The target was an HNH endonuclease from Hyphomicrobiales.

Target sequence: MPKLRRLRDDAYNRQDGHCWYCGRLMSPADGIDSSRCTAEHLLPQCEGGKDKRDNVVAACWLCNSRRHRRKVPLSPEAYYIHVRALIAEGRWHVRCWMPDRILS

Starting nanobody (both chains numbered sequentially): QVQLQESGGGLVQPGGSLRLSCAASGSIDGLNIMGWYRQDPGKGRELVALIFRSGVTDYAGSVKGRFTISRDNAKNTVYLEMSSLKPEDTAVYYCNARYIYGVPGGEDFWGQGTQVTVSS

Co-folded model of the target and the binder:
Amino acid sequence: MPKLRRLRDDAYNRQDGHCWYCGRLMSPADGIDSSRCTAEHLLPQCEGGKDKRDNVVAACWLCNSRRHRRKVPLSPEAYYIHVRALIAEGRWHVRCWMPDRILS
Amino acid sequence: QVQLQESGGGLVQPGGSLRLSCAASGSIDGLNIMGWYRQDPGKGRELVALIFRSGVTDYAGSVKGRFTISRDNAKNTVYLEMSSLKPEDTAVYYCNARYIYGVPGGEDFWGQGTQVTVSS
Repeated sequence: MPKLRRLRDDAYNRQDGHCWYCGRLMSPADGIDSSRCTAEHLLPQCEGGKDKRDNVVAACWLCNSRRHRRKVPLSPEAYYIHVRALIAEGRWHVRCWMPDRILS
Repeated sequence: QVQLQESGGGLVQPGGSLRLSCAASGSIDGLNIMGWYRQDPGKGRELVALIFRSGVTDYAGSVKGRFTISRDNAKNTVYLEMSSLKPEDTAVYYCNARYIYGVPGGEDFWGQGTQVTVSS
């Protein structure tokens, strides 16, 4: 759908190319690697989520795939919390993730 | 772009309560995640609680059951109700906000911090 691709690309640009979950730089959506950009609905379409700028973010394929493969489903917001917790604990195994910003 | 104004910090006895407030102003359209972090001397900044625009929340294990985060989206204000305060809760508390497209390591906004001191 051209609208969803536009929303994905808009999200990618507004995120400066970084994954919404882990923060690593993503490759273009037409690539084949695990860092490639995907669209992510914050409220899933099956739950009434719309194709809108305030509901579509960009996430790398690996984070998107891992969320969908979980035995116990997590919403995007819950998955964000999960990924950030693993990163804080040193248990996230994908290189080039981004830490949360820290004031000095 | 976004200004965060904190209030409600102070000195309280162990077992006491405080309510922190953080009002967002400026370019506030599109803010999604808001929250509270705290910093002990000599340590990094620690998440205390966060809340998404949707109302989804998360808490540090050390504050679960004692602290409650809430937000008033109409006022663009986030609150932290702190009860059963302990000397270990003594810290500078910082309000944080990010746009829906805000990513880890990317642009976010911080308040100046408010001191909470629990005497013991």

All structures and binding changes described here were predicted by computation, not observed in experiments.

The first mutant, Gly105→Pro in the binder's CDR3, was predicted to diminish binding sharply. The glycine had made a backbone-to-backbone hydrogen bond with target Pro99, and the mutant could not be placed reliably on the target. Proline lacks an amide hydrogen and restricts the backbone, so it may have disrupted that bond or the loop's shape.

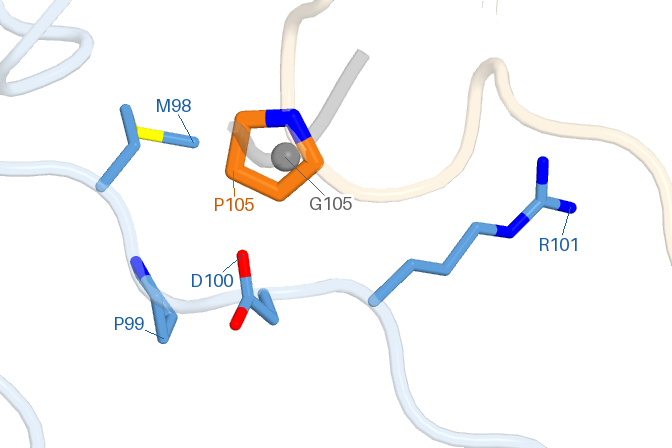
Gly105→Pro is overlaid on the starting pose near target Met98, Pro99 and Arg101, with the old residue gray, the new one orange and the target blue. These views use one predicted model apiece and draw its polar contacts as dashes; the text follows the consensus of the predictions, so the two can differ.

Asp58→Leu, in CDR2, was also expected to be a much weaker binder. The aspartate had rested against target Ile81. Leucine might seem a natural partner for that hydrophobic residue, yet no dependable pose emerged, and the old contact did not explain why.

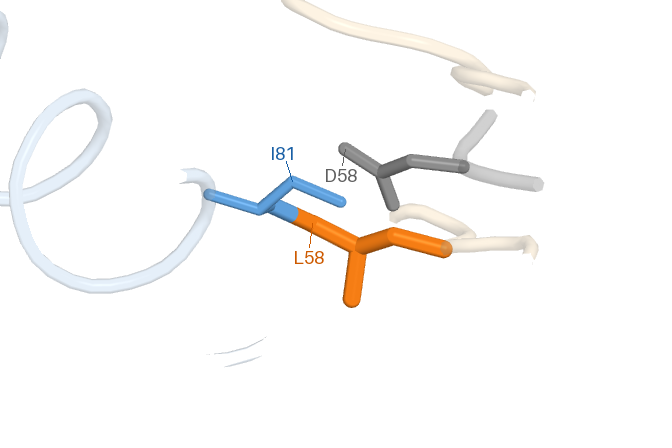
Asp58→Leu is shown beside target Ile81.

Asp58→Gly/Val103→Trp/Gly105→Pro was strongly disfavored by the calculation. It altered the residues meeting target Ile81 and Pro99, along with CDR3's Val103, which had touched target Gln15 and His18. The resulting pose was uncertain. The proline had been damaging alone, so this said little about the other substitutions.

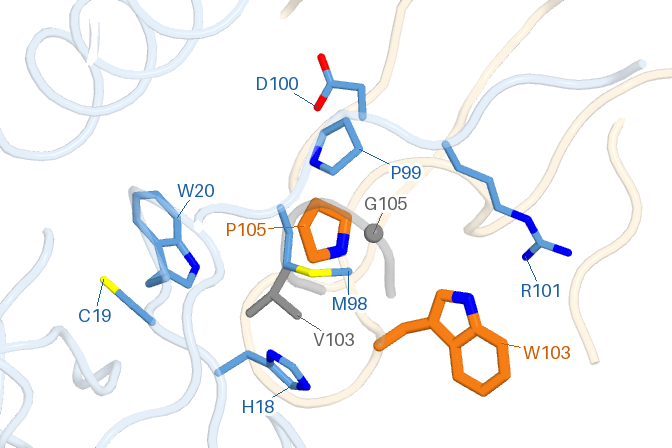
Val103→Trp and Gly105→Pro are overlaid on the starting pose near target His18, Trp20 and Pro99.

With Gly106→Thr in CDR3, predicted affinity decreased. The glycine had only grazed target Arg101, and threonine found no lasting partner. Elsewhere, binder Tyr101 lost its contact with target Ala11 and its hydrogen bond to the target's Arg53 backbone, while binder Pro104 left target Gly23. The loop may have needed glycine's flexibility to seat these residues.

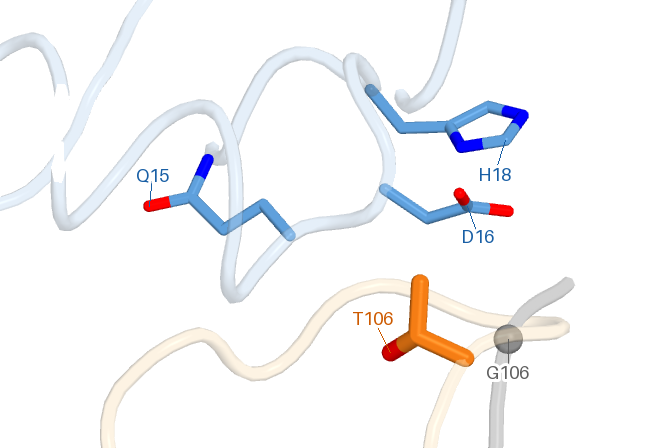
Gly106→Thr is shown with target Gln15, Asp16 and His18.

Ile33→Leu/Val56→Thr/Val103→Pro, spanning all three CDRs, was far inferior by the score. Leucine still met target Tyr80, threonine added a hydrogen bond to target Glu77, and proline stayed against target Gln15 and His18. However, the pose shifted and binder Gly105 lost its bond to target Pro99. No single substitution could be blamed.

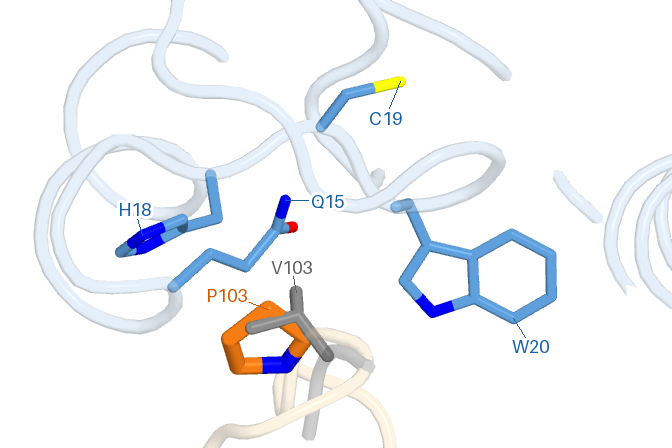
Val103→Pro is shown with target Gln15, His18 and Trp20.

Ile28→Val/Gly102→Ser/Val103→Trp was predicted to boost binding and replaced the starting design as the running best. Position 28 in CDR1 had no stable target contact before or after, and position 102 in CDR3 still only brushed target Trp20. Tryptophan kept valine's contacts with target Gln15 and His18 and also reached Gly23. Its broad ring may have outweighed the loss of hydrogen bonds from binder Arg98 to target Tyr80 and binder Gly105 to target Pro99, though it was never tested alone.

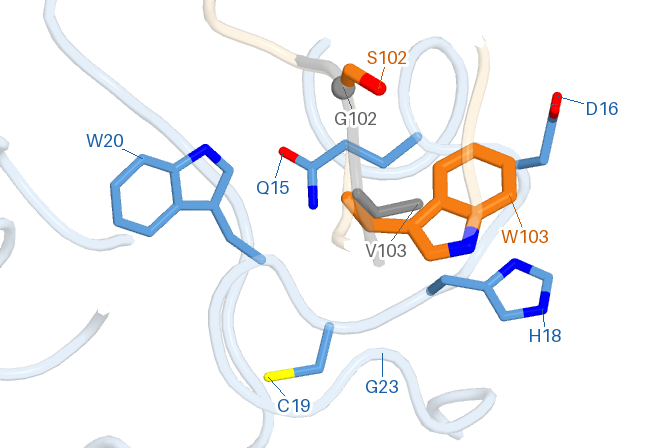
Val103→Trp and Gly102→Ser are shown with target Gln15, His18, Trp20 and Gly23.

On this new background, Tyr101→Arg in CDR3 greatly decreased predicted affinity. The tyrosine had lain against target Arg14 and Gln15, whereas the mutant gave no trustworthy pose. Removing the ring and bringing a positive charge near target Arg14 were both plausible causes.

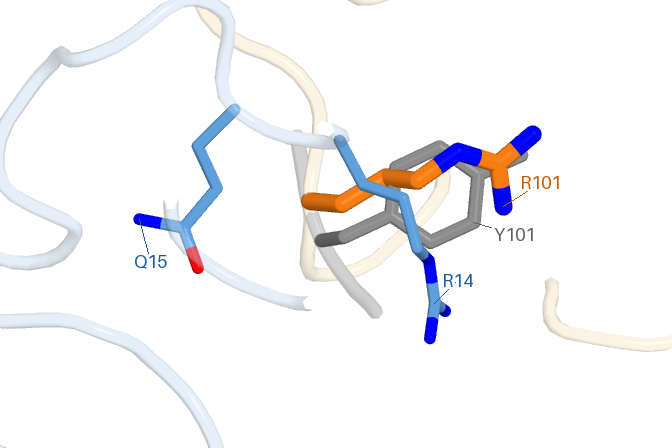
Tyr101→Arg is overlaid on the earlier pose beside target Arg14 and Gln15.

Ile100→Leu, also in CDR3, left predicted binding about the same and was not kept. Leucine preserved the backbone hydrogen bond to target Trp20 and the contact with Asp54, but traded target Leu42 for Val57. Binder Tyr101 gained a hydrogen bond to the target's Val56 backbone. The gains and the loss apparently balanced.

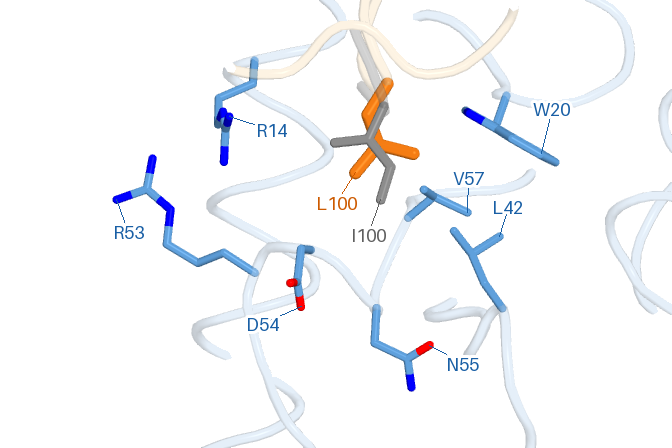
Ile100→Leu is shown with target Trp20, Leu42, Asp54 and Val57.

Ile33→Val in CDR1 was expected to be a weaker binder. Isoleucine had packed against target Tyr80, which valine, one carbon shorter, scarcely reached. Binder Arg98 also came close to the like-charged target Arg84. These changes probably cost more than was gained from a new backbone hydrogen bond between binder Ser102 and target Trp20.

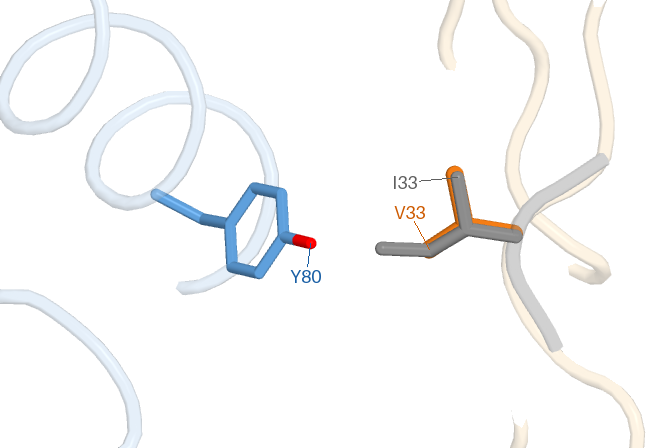
Ile33→Val is shown beside target Tyr80.

The calculation heavily disfavored Phe52→Trp/Ile100→Lys/Tyr101→Ser. CDR2's Phe52 had covered target Glu77, Tyr80 and Ile81, while the CDR3 pair had touched target Leu42, Asp54, Arg14 and Gln15. With so much packing altered at once and no reliable pose, the effects could not be separated.

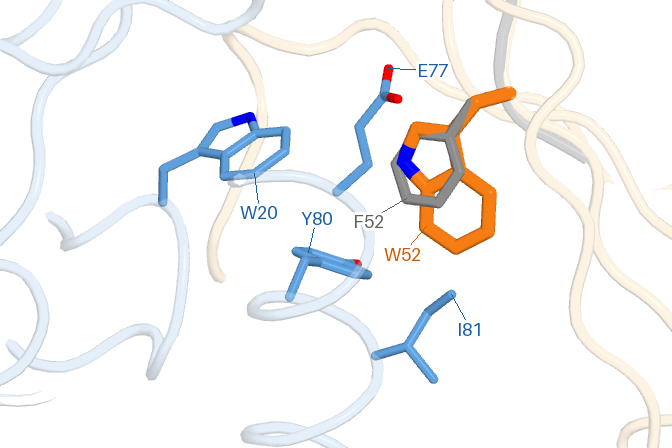
Phe52→Trp is overlaid on the earlier pose near target Trp20, Glu77, Tyr80 and Ile81.

Ser54→Arg in CDR2 increased predicted affinity and became the running best. Serine had hydrogen-bonded to target Glu77. Arginine formed a salt bridge with it, lay against target Leu42 and Leu43, and hydrogen-bonded to the Leu42 backbone. Its long chain and charged tip seemed well suited to a site with leucines beside an acid. Binder Tyr101 also gained contact with target Val57 and a hydrogen bond to the target's Val56 backbone.

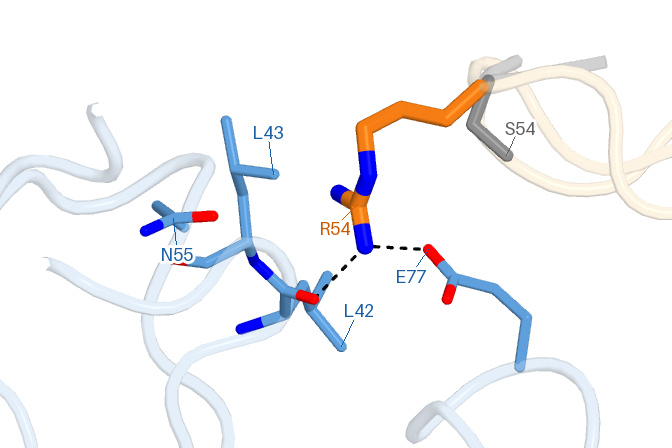
Ser54→Arg is shown with target Leu42, Leu43 and Glu77.

Phe52→Ala was predicted to diminish binding severely. The CDR2 ring had spanned target Trp20, Glu77, Tyr80 and Ile81, of which alanine retained only Glu77. Binder Arg54 also lost its packing against target Leu42, as did binder Val56 against target Glu77. New CDR3 contacts evidently could not make up for uncovering this largely hydrophobic patch.

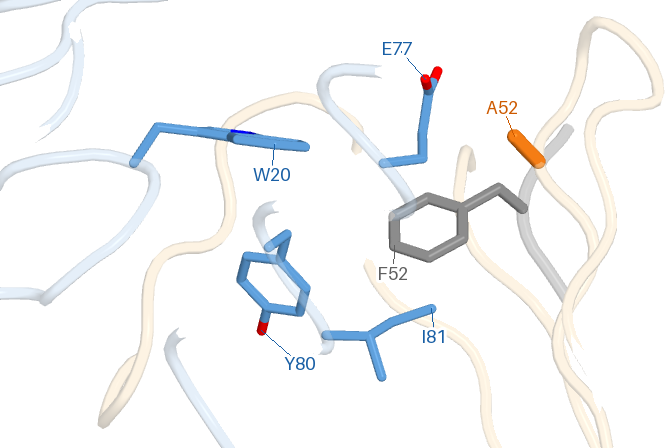
Phe52→Ala is shown with target Trp20, Glu77, Tyr80 and Ile81.

Tyr101→Asp was far inferior to the running best by the score. Tyrosine had fitted against target Ala11, Arg14, Gln15 and Val57 while hydrogen-bonding to the target backbone at Arg53 and Val56. Aspartate kept only Arg14, albeit with a salt bridge. Since both charges had now fared badly here, the site appeared to prefer tyrosine's ring and hydroxyl.

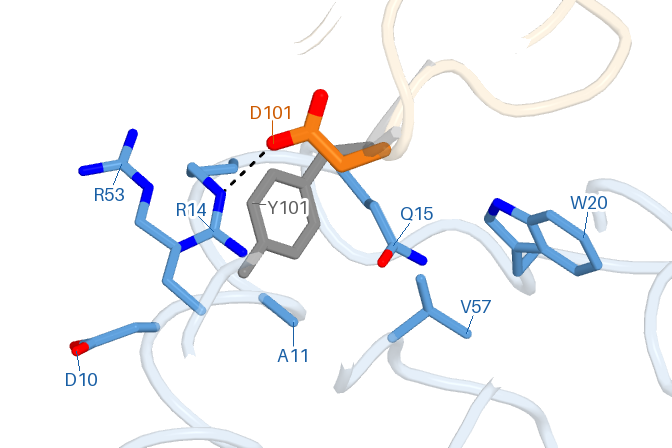
Tyr101→Asp is shown with target Ala11, Arg14, Gln15, Arg53 and Val57.

Ile100→Leu, tried again with binder Arg54 in place, was favored by the calculation and became the running best. This time leucine added packing against target Trp20 and Val57 while keeping Leu42, Asp54 and the backbone bond to Trp20, although binder Trp103 lost a hydrogen bond to the target's Gln15 backbone. Binder Arg54, which also touched target Leu42, may have helped turn a neutral substitution into a useful one.

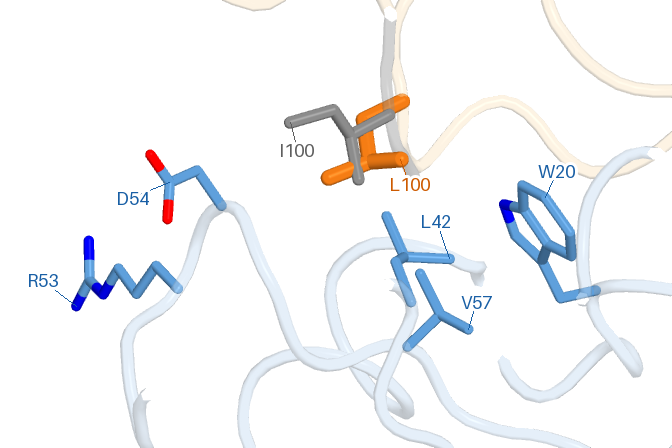
Ile100→Leu is shown among target Trp20, Leu42, Asp54 and Val57.

Phe52→Trp/Arg54→Lys/Asp58→Ser, all in CDR2, was expected to be a far weaker binder. The replaced residues had engaged target Leu42, Leu43, Glu77, Tyr80 and Ile81, and the mutant had no convincing pose despite retaining a positive charge at 54. Tryptophan may have been too bulky at 52, but no mutant isolated it.

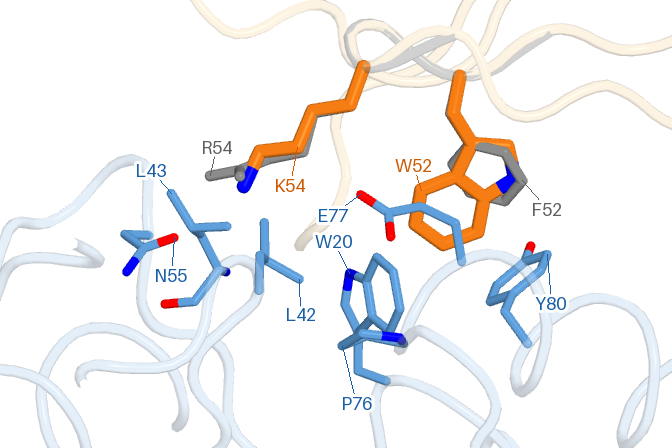
Phe52→Trp and Arg54→Lys are overlaid on the earlier pose near target Leu42, Leu43, Glu77 and Tyr80.

With Arg54→Tyr, predicted affinity decreased steeply. Tyrosine still touched target Leu42 and Leu43 and made hydrogen bonds to target Asn55 and, through backbone, Glu77, but the salt bridge to Glu77 was gone. Binder Leu50 also lost target Ile81, and binder Tyr101 lost target Val57. A new salt bridge from binder Arg53 to target Asp54 did not rescue the mutant, suggesting that arginine's charge and fit at binder position 54 were hard to replace.

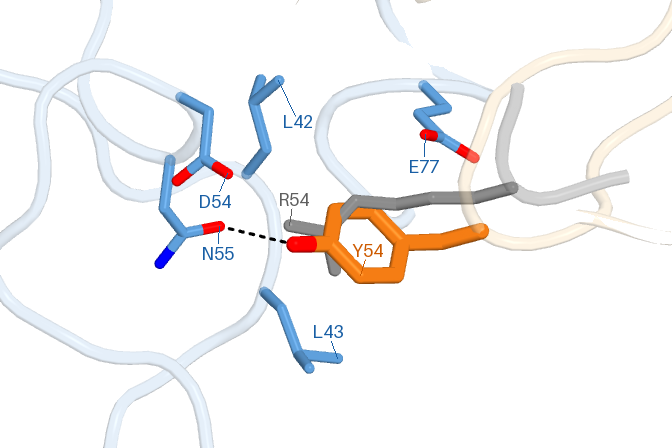
Arg54→Tyr is shown with target Leu42, Leu43, Asn55 and Glu77.

The best design overall carried Ile28→Val/Ser54→Arg/Ile100→Leu/Gly102→Ser/Val103→Trp. It had a confidently modelled interface and was expected to be a much stronger binder than the starting nanobody.

Final sequence: QVQLQESGGGLVQPGGSLRLSCAASGSVDGLNIMGWYRQDPGKGRELVALIFRRGVTDYAGSVKGRFTISRDNAKNTVYLEMSSLKPEDTAVYYCNARYLYSWPGGEDFWGQGTQVTVSS

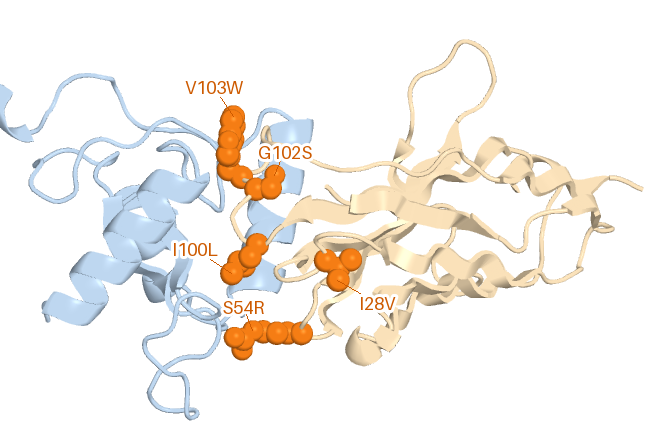
The final complex is shown with the target pale blue, the binder pale orange and the side chains that differ from the start as orange spheres.

Taken together, the predictions favored a binder that covered the target helix bearing Glu77, Tyr80 and Ile81. That meant phenylalanine at binder position 52 and isoleucine rather than the shorter valine at 33, supported by binder Leu50, Val56 and Asp58. At 54 they favored arginine, which could pair with target Glu77 while lying along Leu42 and Leu43.

In CDR3, they favored leucine at 100, once binder Arg54 was present, to fit among target Trp20, Leu42 and Val57, and tyrosine at 101 to combine packing with hydrogen bonds to the target backbone. Tryptophan at 103, against target Gln15, His18 and Gly23, was favored as part of a combination, with binder Pro104 covering the adjoining surface.

The calculation disfavored shrinking binder positions 33 or 52, placing either charge at 101, putting tyrosine at 54 or leucine at 58, and stiffening the glycines at 105 and 106. A new hydrogen bond or salt bridge was generally not worth giving up well-fitted packing.